# A Minibinder Against a Streptomyces DUF6907 Protein

The surface covered in this study, on a DUF6907 domain-containing protein from Streptomyces niveus, consisted mostly of strands and loops, with nonpolar side chains scattered among many acidic ones. An 85-residue minibinder met it mainly through its first helix and first strand. All structures and binding outcomes described here were computed, not measured.

Target sequence: MDALTPEDTHELIRGPIACSPWCTELHTDPLDITVEDGLIHVSADCAIAPSQGQPRVLFNLVSYENPQEGLRGPVLELTFDLGEGFCPPEYEATHRGDVDDFADQLERAAAVLRQWRTAIPAR

Starting binder: MPLKVKRQAILIKKRLAEETGRPLTAIPLTAKEASEILGRPLEEDNPNVYYILFVVEGTNEVYVAILRVDENGRVSLESLERRLQ

The two are predicted to dock like this:
């Protein structure tokens, strides 16, 4: 129990990770262990799709931190998930007002869809 | 490993977790390690190419992702290949 490996010592160098309440990452992967690589906090997916699966639009909160630059974000990240191949995030909203504007547009779009549904045949 | 590459790895990991129904562990690979797993030669010493192993917990199933960063810093998934260990 007192034996230490280089990997055990390296993990202790990073210290405790303080996550925001919205972060769902556990930060336990070898990809995340080293301090110099930085750390990414990511929320659960909020997904919009006309069918289950793909295509879909993903929204996430994301923040980045590393020792050199400190904590950046959070930002609202938009990703188009089109099936084969993963696209990187396409858009980041860095200001609350941009998120509000986008939310307003989504609300207007939802209202239009509810109006249009009556023109589409039942089953 | 650049933060954008790590972010792409998290997206892949989440997608694979949905598809497999199991948690995965993400592990960075050298080009040599990835080449051994994939059974073919790979670009070595390319600072814009990254290799990540995803291990499906509780199984012998793994995935190797090859990620490329272009001249504008944009990350793309060059391949995602399944292997049984």
């Amino acid at each position: 129990m007192d034996a230490l490996t280089p990997e055990d010592t390296h993990e202790l160098i990073r210290g405790p990770i303080a996550c925001s309440p919205w972060c769902t990452e556990l930060h336990t992967d070898p990809l995340d262990i080293t301090v110099e690589d930085g750390l990414i906090h990511v929320s659960a997916d909020c997904a919009i799709a006309p069918s289950q699966g793909q295509p879909r639009v993903l929204f996430n909160l994301v923040s980045y931190e590393n020792p050199q630059e400190g904590l950046r974000g959070p930002v609202l990240e938009l990703t188009f998930d089109l099936g084969e191949g993963f696209c990187p995030p396409e858009y980041e909203a860095t200001h609350r007002g941009d998120v509000d504007d986008f939310a307003d547009q989504l609300e207007r779009a939802a209202a239009v869809l509810r109006q249009w549904r009556t023109a589409i045949p039942a089953r | 490993m650049p933060l954008k590459v790590k972010r792409q790895a998290i997206l892949i990991k989440k997608r694979l977790a949905e598809e497999t129904g199991r948690p995965l562990t993400a592990i960075p690979l050298t080009a040599k390690e990835a080449s051994e797993i994939l059974g073919r030669p790979l670009e070595e010493d390319n600072p814009n190419v990254y290799y990540i192993l995803f291990v499906v917990e509780g199984t012998n199933e793994v995935y190797v992702a090859i990620l490329r960063v272009d001249e504008n810093g944009r990350v793309s998934l060059e391949s995602l290949e399944r292997r049984l260990q």

A script chose the substitutions. Each mutant was made from the best binder so far, the incumbent, and compared with it; substitutions were carried forward only when they improved the prediction.

## 1. P28I

P28, in the binder's first strand, rested against target P30 and L31. The likely effect of P28I was weaker binding. Isoleucine kept the L31 contact but lost P30, and nearby binder A26 stopped touching target D29. Proline's compact ring and restricted backbone may have fitted this strand to the target loop.

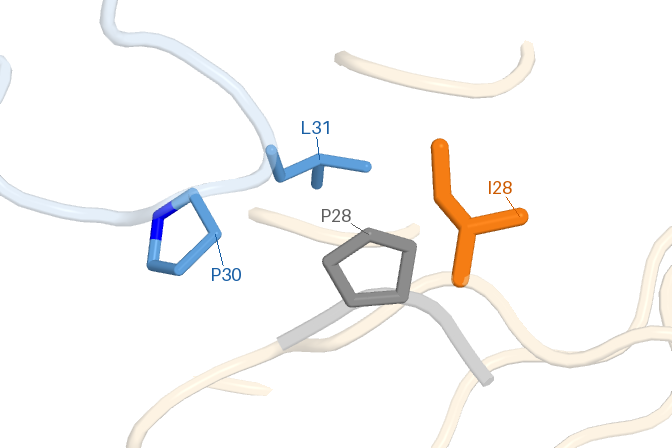
P28I beside target P30 and L31, with the old side chain gray, the new one orange and target residues blue. In every panel, a dashed line is a polar contact in that particular model; the description keeps to bonds found in a majority of the models.

## 2. R7Q/I12L

In the first helix, R7 lay against target V42 and formed a salt bridge with E77, while I12 touched target F86. Given R7Q/I12L, the binder was predicted to bind worse. Q7 met target V62 and hydrogen-bonded to E77, and L12 still reached F86. Trading a charge pair for a neutral hydrogen bond was a plausible cost, although neither substitution was tested alone.

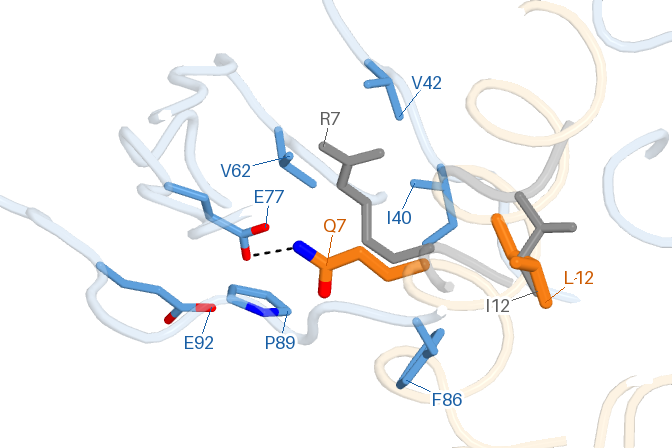
R7Q/I12L with target V42, V62, E77 and F86.

## 3. I27V/R74H

I27 in the first strand touched target P30; R74 in the fourth met target P88 and paired with E90. For I27V/R74H, binding was expected to match the incumbent's. The smaller valine still reached P30, whereas histidine made no lasting contact, suggesting that the arginine's salt bridge had contributed little.

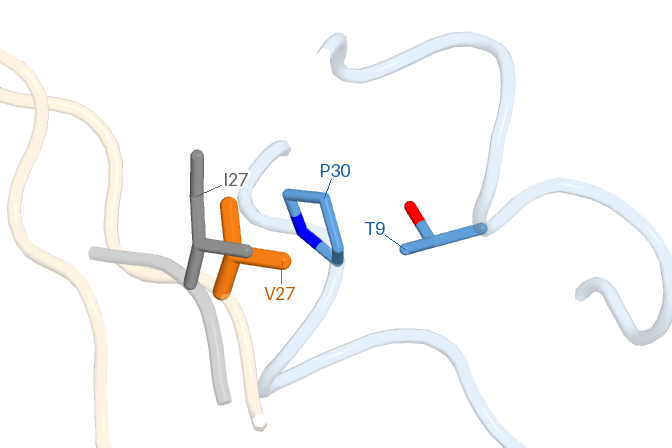
I27V with target T9 and P30.

## 4. L24A/L77H

L24 in the first strand only grazed target D29, and L77 in the fourth leaned on target F86. L24A/L77H left predicted binding neither stronger nor weaker. Alanine remained at the margin, and histidine kept the F86 contact, its flat ring apparently an adequate partner for the aromatic side chain.

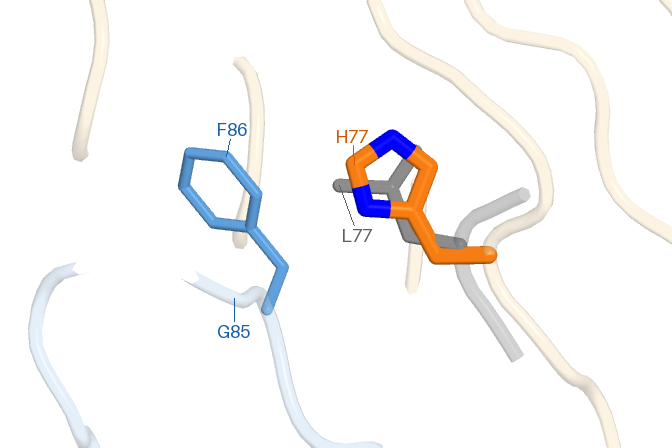
L77H with target G85 and F86.

## 5. R15Q/P28I

R15, in the first helix, paired with target D81, hydrogen-bonded to the G83 backbone and touched F86; P28 sat against target P30 and L31. With R15Q/P28I, the binder was predicted to bind far worse. Q15 merely brushed G85 and F86. I28 retained only L31, and binder A26 lost its backbone hydrogen bond to that residue. Since P28I alone had cost less, removing the long, charged arginine probably added to the damage.

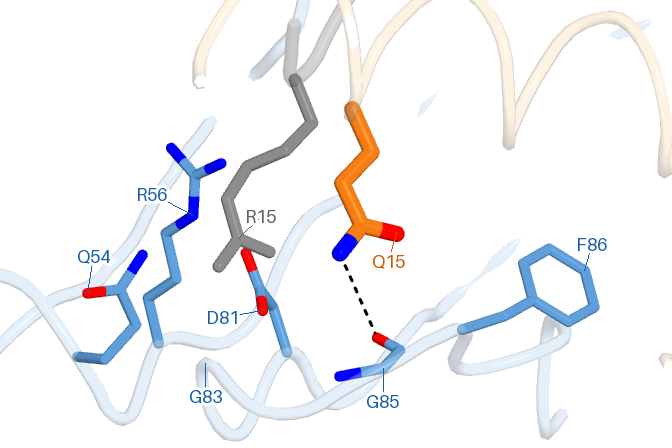
R15Q with target D81, G83, G85 and F86.

## 6. L11M

L11, midway along the first helix, touched target P89. The L11M mutant was expected to bind on par with the incumbent. Flexible methionine kept P89 and also reached target T79, but the added contact brought no evident benefit.

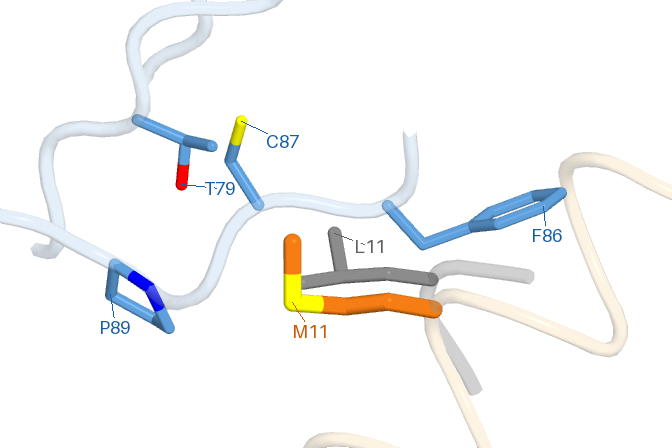
L11M with target T79 and P89.

## 7. L11S

L11S replaced the same leucine, the partner of target P89, with a small polar residue. Binding was predicted to stay about the same. Serine only skimmed target F86, so leucine's contact with P89 had apparently been worth little.

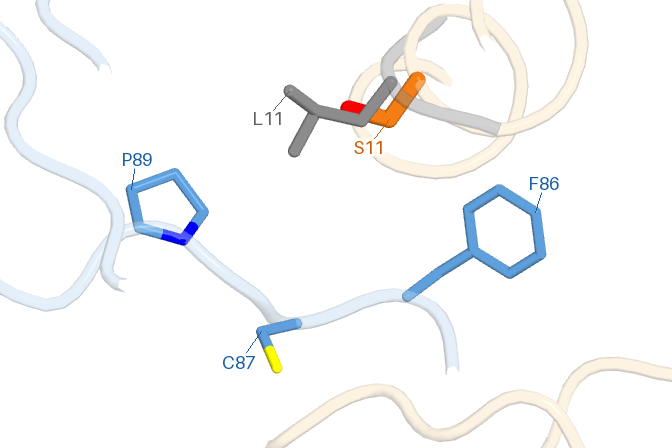
L11S with target F86, C87 and P89.

## 8. Q8W/P28W

Q8, in the first helix, lightly touched the target loop from F86 to P89, while P28 met target P30 and L31. Given Q8W/P28W, the binder was expected to bind worse. W8 settled against F86 and P88, but W28 lost P30, and the backbone hydrogen bond between binder A26 and target L31 disappeared. The resemblance to earlier P28 mutants pointed to the strand, without clearing W8.

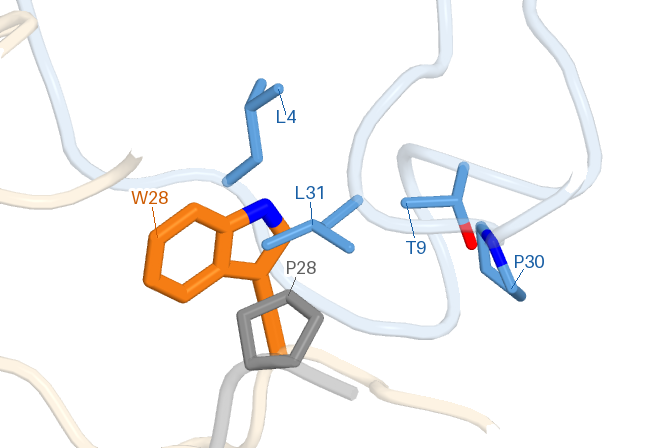
P28W with target L4, T9, P30 and L31.

## 9. K6Q/L24V

K6, in the first helix, hydrogen-bonded to the backbones of target L31, D37 and G38 and lay against I40; L24 grazed target D29. For K6Q/L24V, expected binding was level with the incumbent's. Q6 kept only I40, and V24 stayed peripheral. Lysine's hydrogen bonds may have done little more than replace bonds to water.

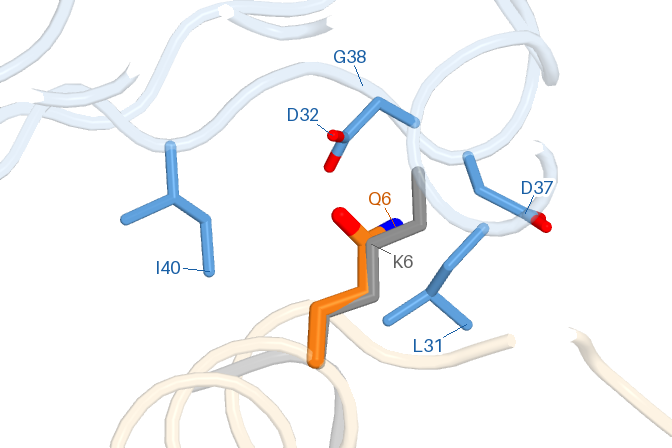
K6Q with target L31, D37, G38 and I40.

## 10. K14L/E18N

Further along that helix, K14 bonded to the target's S43 backbone and paired with its D45. E18 paired with target R56 but sat near the like-charged D45. K14L/E18N had no clear effect on predicted binding. L14 touched target A44 and N18 hydrogen-bonded to D45, while binder R15 lost its bridge to target D81. Relief of repulsion, along with new bridges from binder R7 and K13 to target E92 and E25, may have offset the losses.

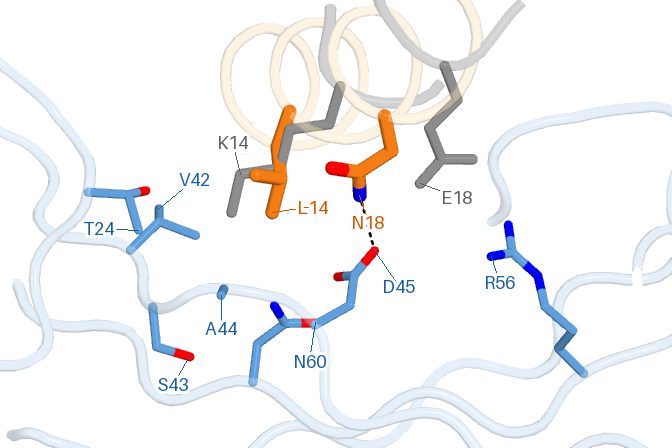
K14L/E18N with target S43, A44, D45 and R56.

## 11. A9N/K14Q

A9, also in the first helix, scarcely reached target L31, while K14 engaged target S43 and D45. With A9N/K14Q, the binder was predicted to hold the target less well. N9 pressed against L31, binder A26 lost its backbone bond there, and Q14 only brushed D45. Either a disturbed strand or an uncompensated loss of charge could have been responsible.

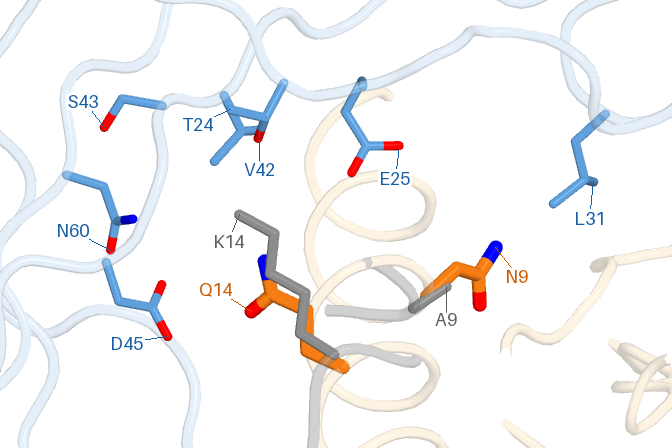
A9N/K14Q with target L31, S43 and D45.

## 12. L3N

L3, near the start of the first helix, covered target G38, I40 and Y64. The L3N mutant was expected to bind much as the incumbent did. Asparagine retained only Y64, which suggested that nonpolar coverage at this end of the helix was dispensable.

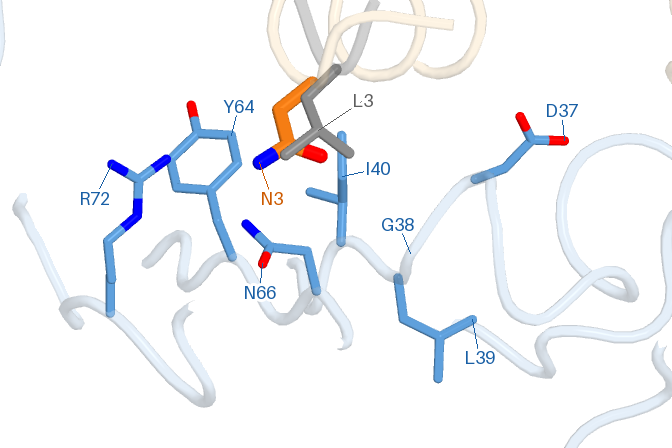
L3N with target G38, I40 and Y64.

## 13. K14R

K14R kept the positive charge of the lysine that engaged the target's S43 backbone and D45 side chain. The predicted effect was stronger binding, and the mutant became the incumbent. Arginine preserved both interactions and added a salt bridge to target E25, hydrogen bonds to T24 and the V42 backbone, and packing against V42. Its broad guanidinium group, which donates hydrogen bonds in several directions, probably suited this cluster of oxygen atoms better than lysine's single amino group.

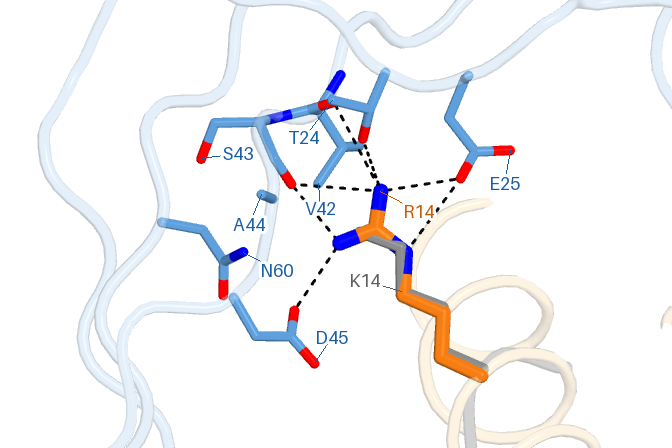
K14R with target T24, E25, V42, S43 and D45.

## 14. E18D

In the new incumbent, E18 still paired with target R56 while lying near target D45. Given E18D, the binder was predicted to bind no differently. The shorter aspartate kept the bridge and avoided the like charge, so that repulsion had probably been mild.

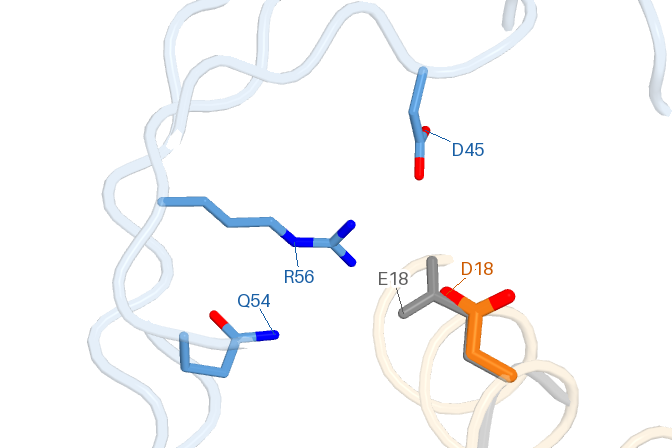
E18D with target D45, Q54 and R56.

## 15. E36R/L53G

Neither E36, in the binder's second helix, nor L53, in its second strand, had a persistent target contact. For E36R/L53G, binding was expected to equal the incumbent's. R36 grazed target M1 and G53 grazed target L4. Binder T25, I27 and L29 also gained contacts near the target's N-terminus, apparently to little advantage.

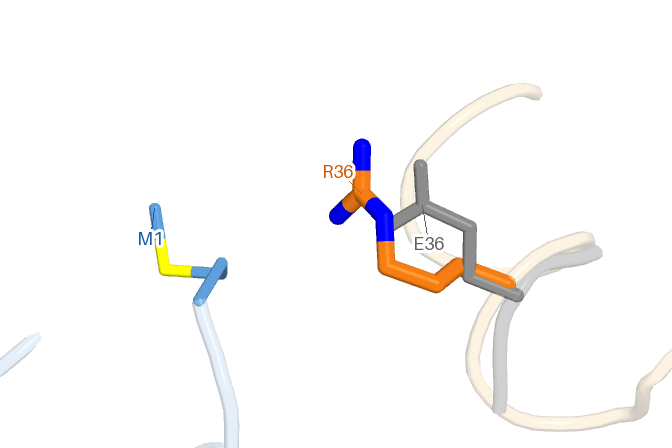
E36R with target M1.

## 16. D45G

The binder's own D45 lay in a loop with no regular partner on the target. D45G left predicted binding essentially unchanged. Glycine found no partner either, as befitted a position outside the interface.

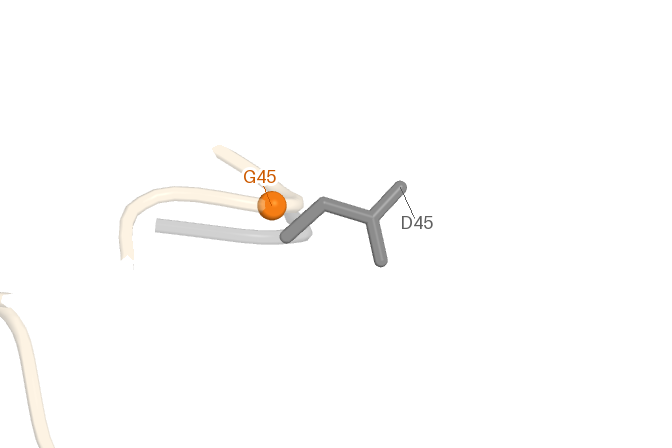
Binder D45G, with no target residue close enough to be drawn.

## 17. I10A/I12V

In the incumbent's first helix, I10 rested on target E25 and V42, and I12 on target F86. With I10A/I12V, the binder was predicted to bind far worse. V12 still touched F86, but A10 lost steady contact, and binder R14 lost its hydrogen bond to the V42 backbone. A gap left at position 10 was the likelier cause, although the two substitutions were not separated.

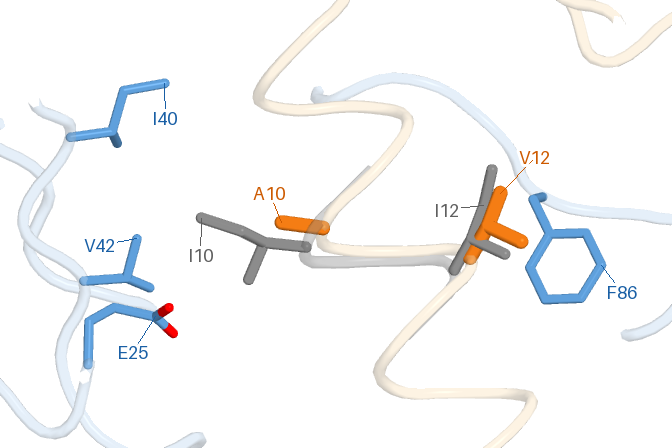
I10A/I12V with target E25, I40, V42 and F86.

## 18. Q8A/L11F

Q8 now hydrogen-bonded to the backbone of target F86, and L11, one helical turn away, touched target P89. Q8A/L11F was expected to bind more strongly than the incumbent, and replaced it. A8 and binder V75 both lay against F86, while F11 spread across target D81, G85, F86 and C87. Binder R15 switched its salt bridge from target D81 to D45. The aromatic ring plausibly filled space that leucine, methionine and serine had left open, though alanine may have shared the credit.

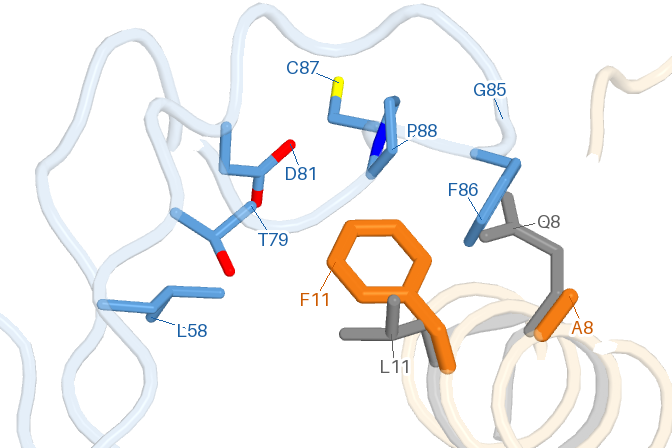
Q8A/L11F with target D81, G85, F86 and C87.

## 19. F11Y/V75I

F11 covered target D81 and G85 through C87, and V75 in the fourth strand touched target F86. F11Y/V75I was predicted to make binding neither stronger nor weaker. Tyrosine kept the loop contacts and hydrogen-bonded to D81, while isoleucine stayed on F86. The new bond may only have repaid the cost of taking the hydroxyl out of water.

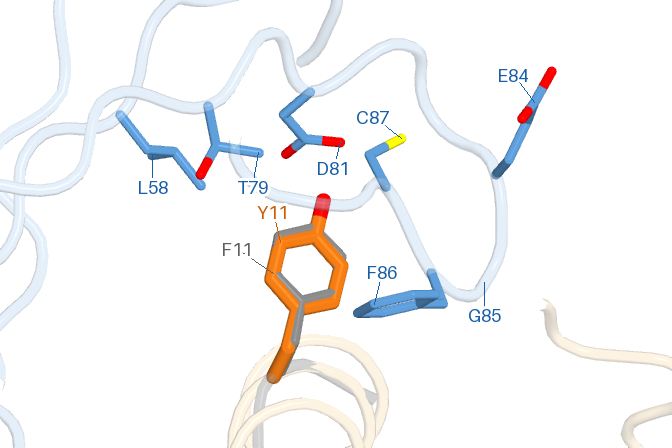
F11Y with target D81, G85, F86 and C87.

## The Final Design and the Target's Preferences

The best design carried Q8A/L11F/K14R. It was predicted to bind far better than the starting binder, and its interface was modelled with confidence.

Final binder: MPLKVKRAAIFIKRRLAEETGRPLTAIPLTAKEASEILGRPLEEDNPNVYYILFVVEGTNEVYVAILRVDENGRVSLESLERRLQ

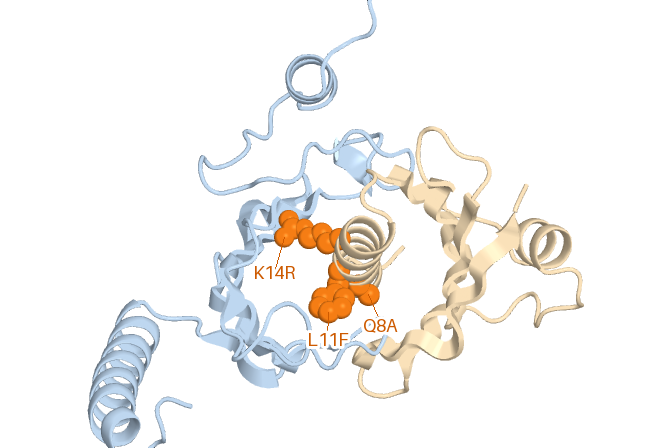
The final complex, with the target pale blue, the binder pale orange and the side chains changed by Q8A/L11F/K14R as orange spheres.

The predictions favored a first helix that served both the acidic and the nonpolar parts of this surface. Arginine suited binder position 14, joining target E25 and D45 to the backbone of V42 and S43. An aromatic ring at 11, together with alanine at 8, suited the target loop around F86. Paired substitutions also argued, less directly, for a bulky nonpolar residue at 10 over target V42 and for arginines at 7 and 15 near target carboxylates. In the first strand, proline was preferred at 28, against target P30 and L31.

The changes to avoid, by these predictions, were replacing that proline with a bulkier residue and, probably, shrinking I10, neutralizing R7 or R15, or disturbing the backbone bond from binder A26 to target L31. Binder positions 3, 6, 18, 24, 27, 74 and 77 tolerated the substitutions tried, and an extra contact did not by itself ensure stronger predicted binding.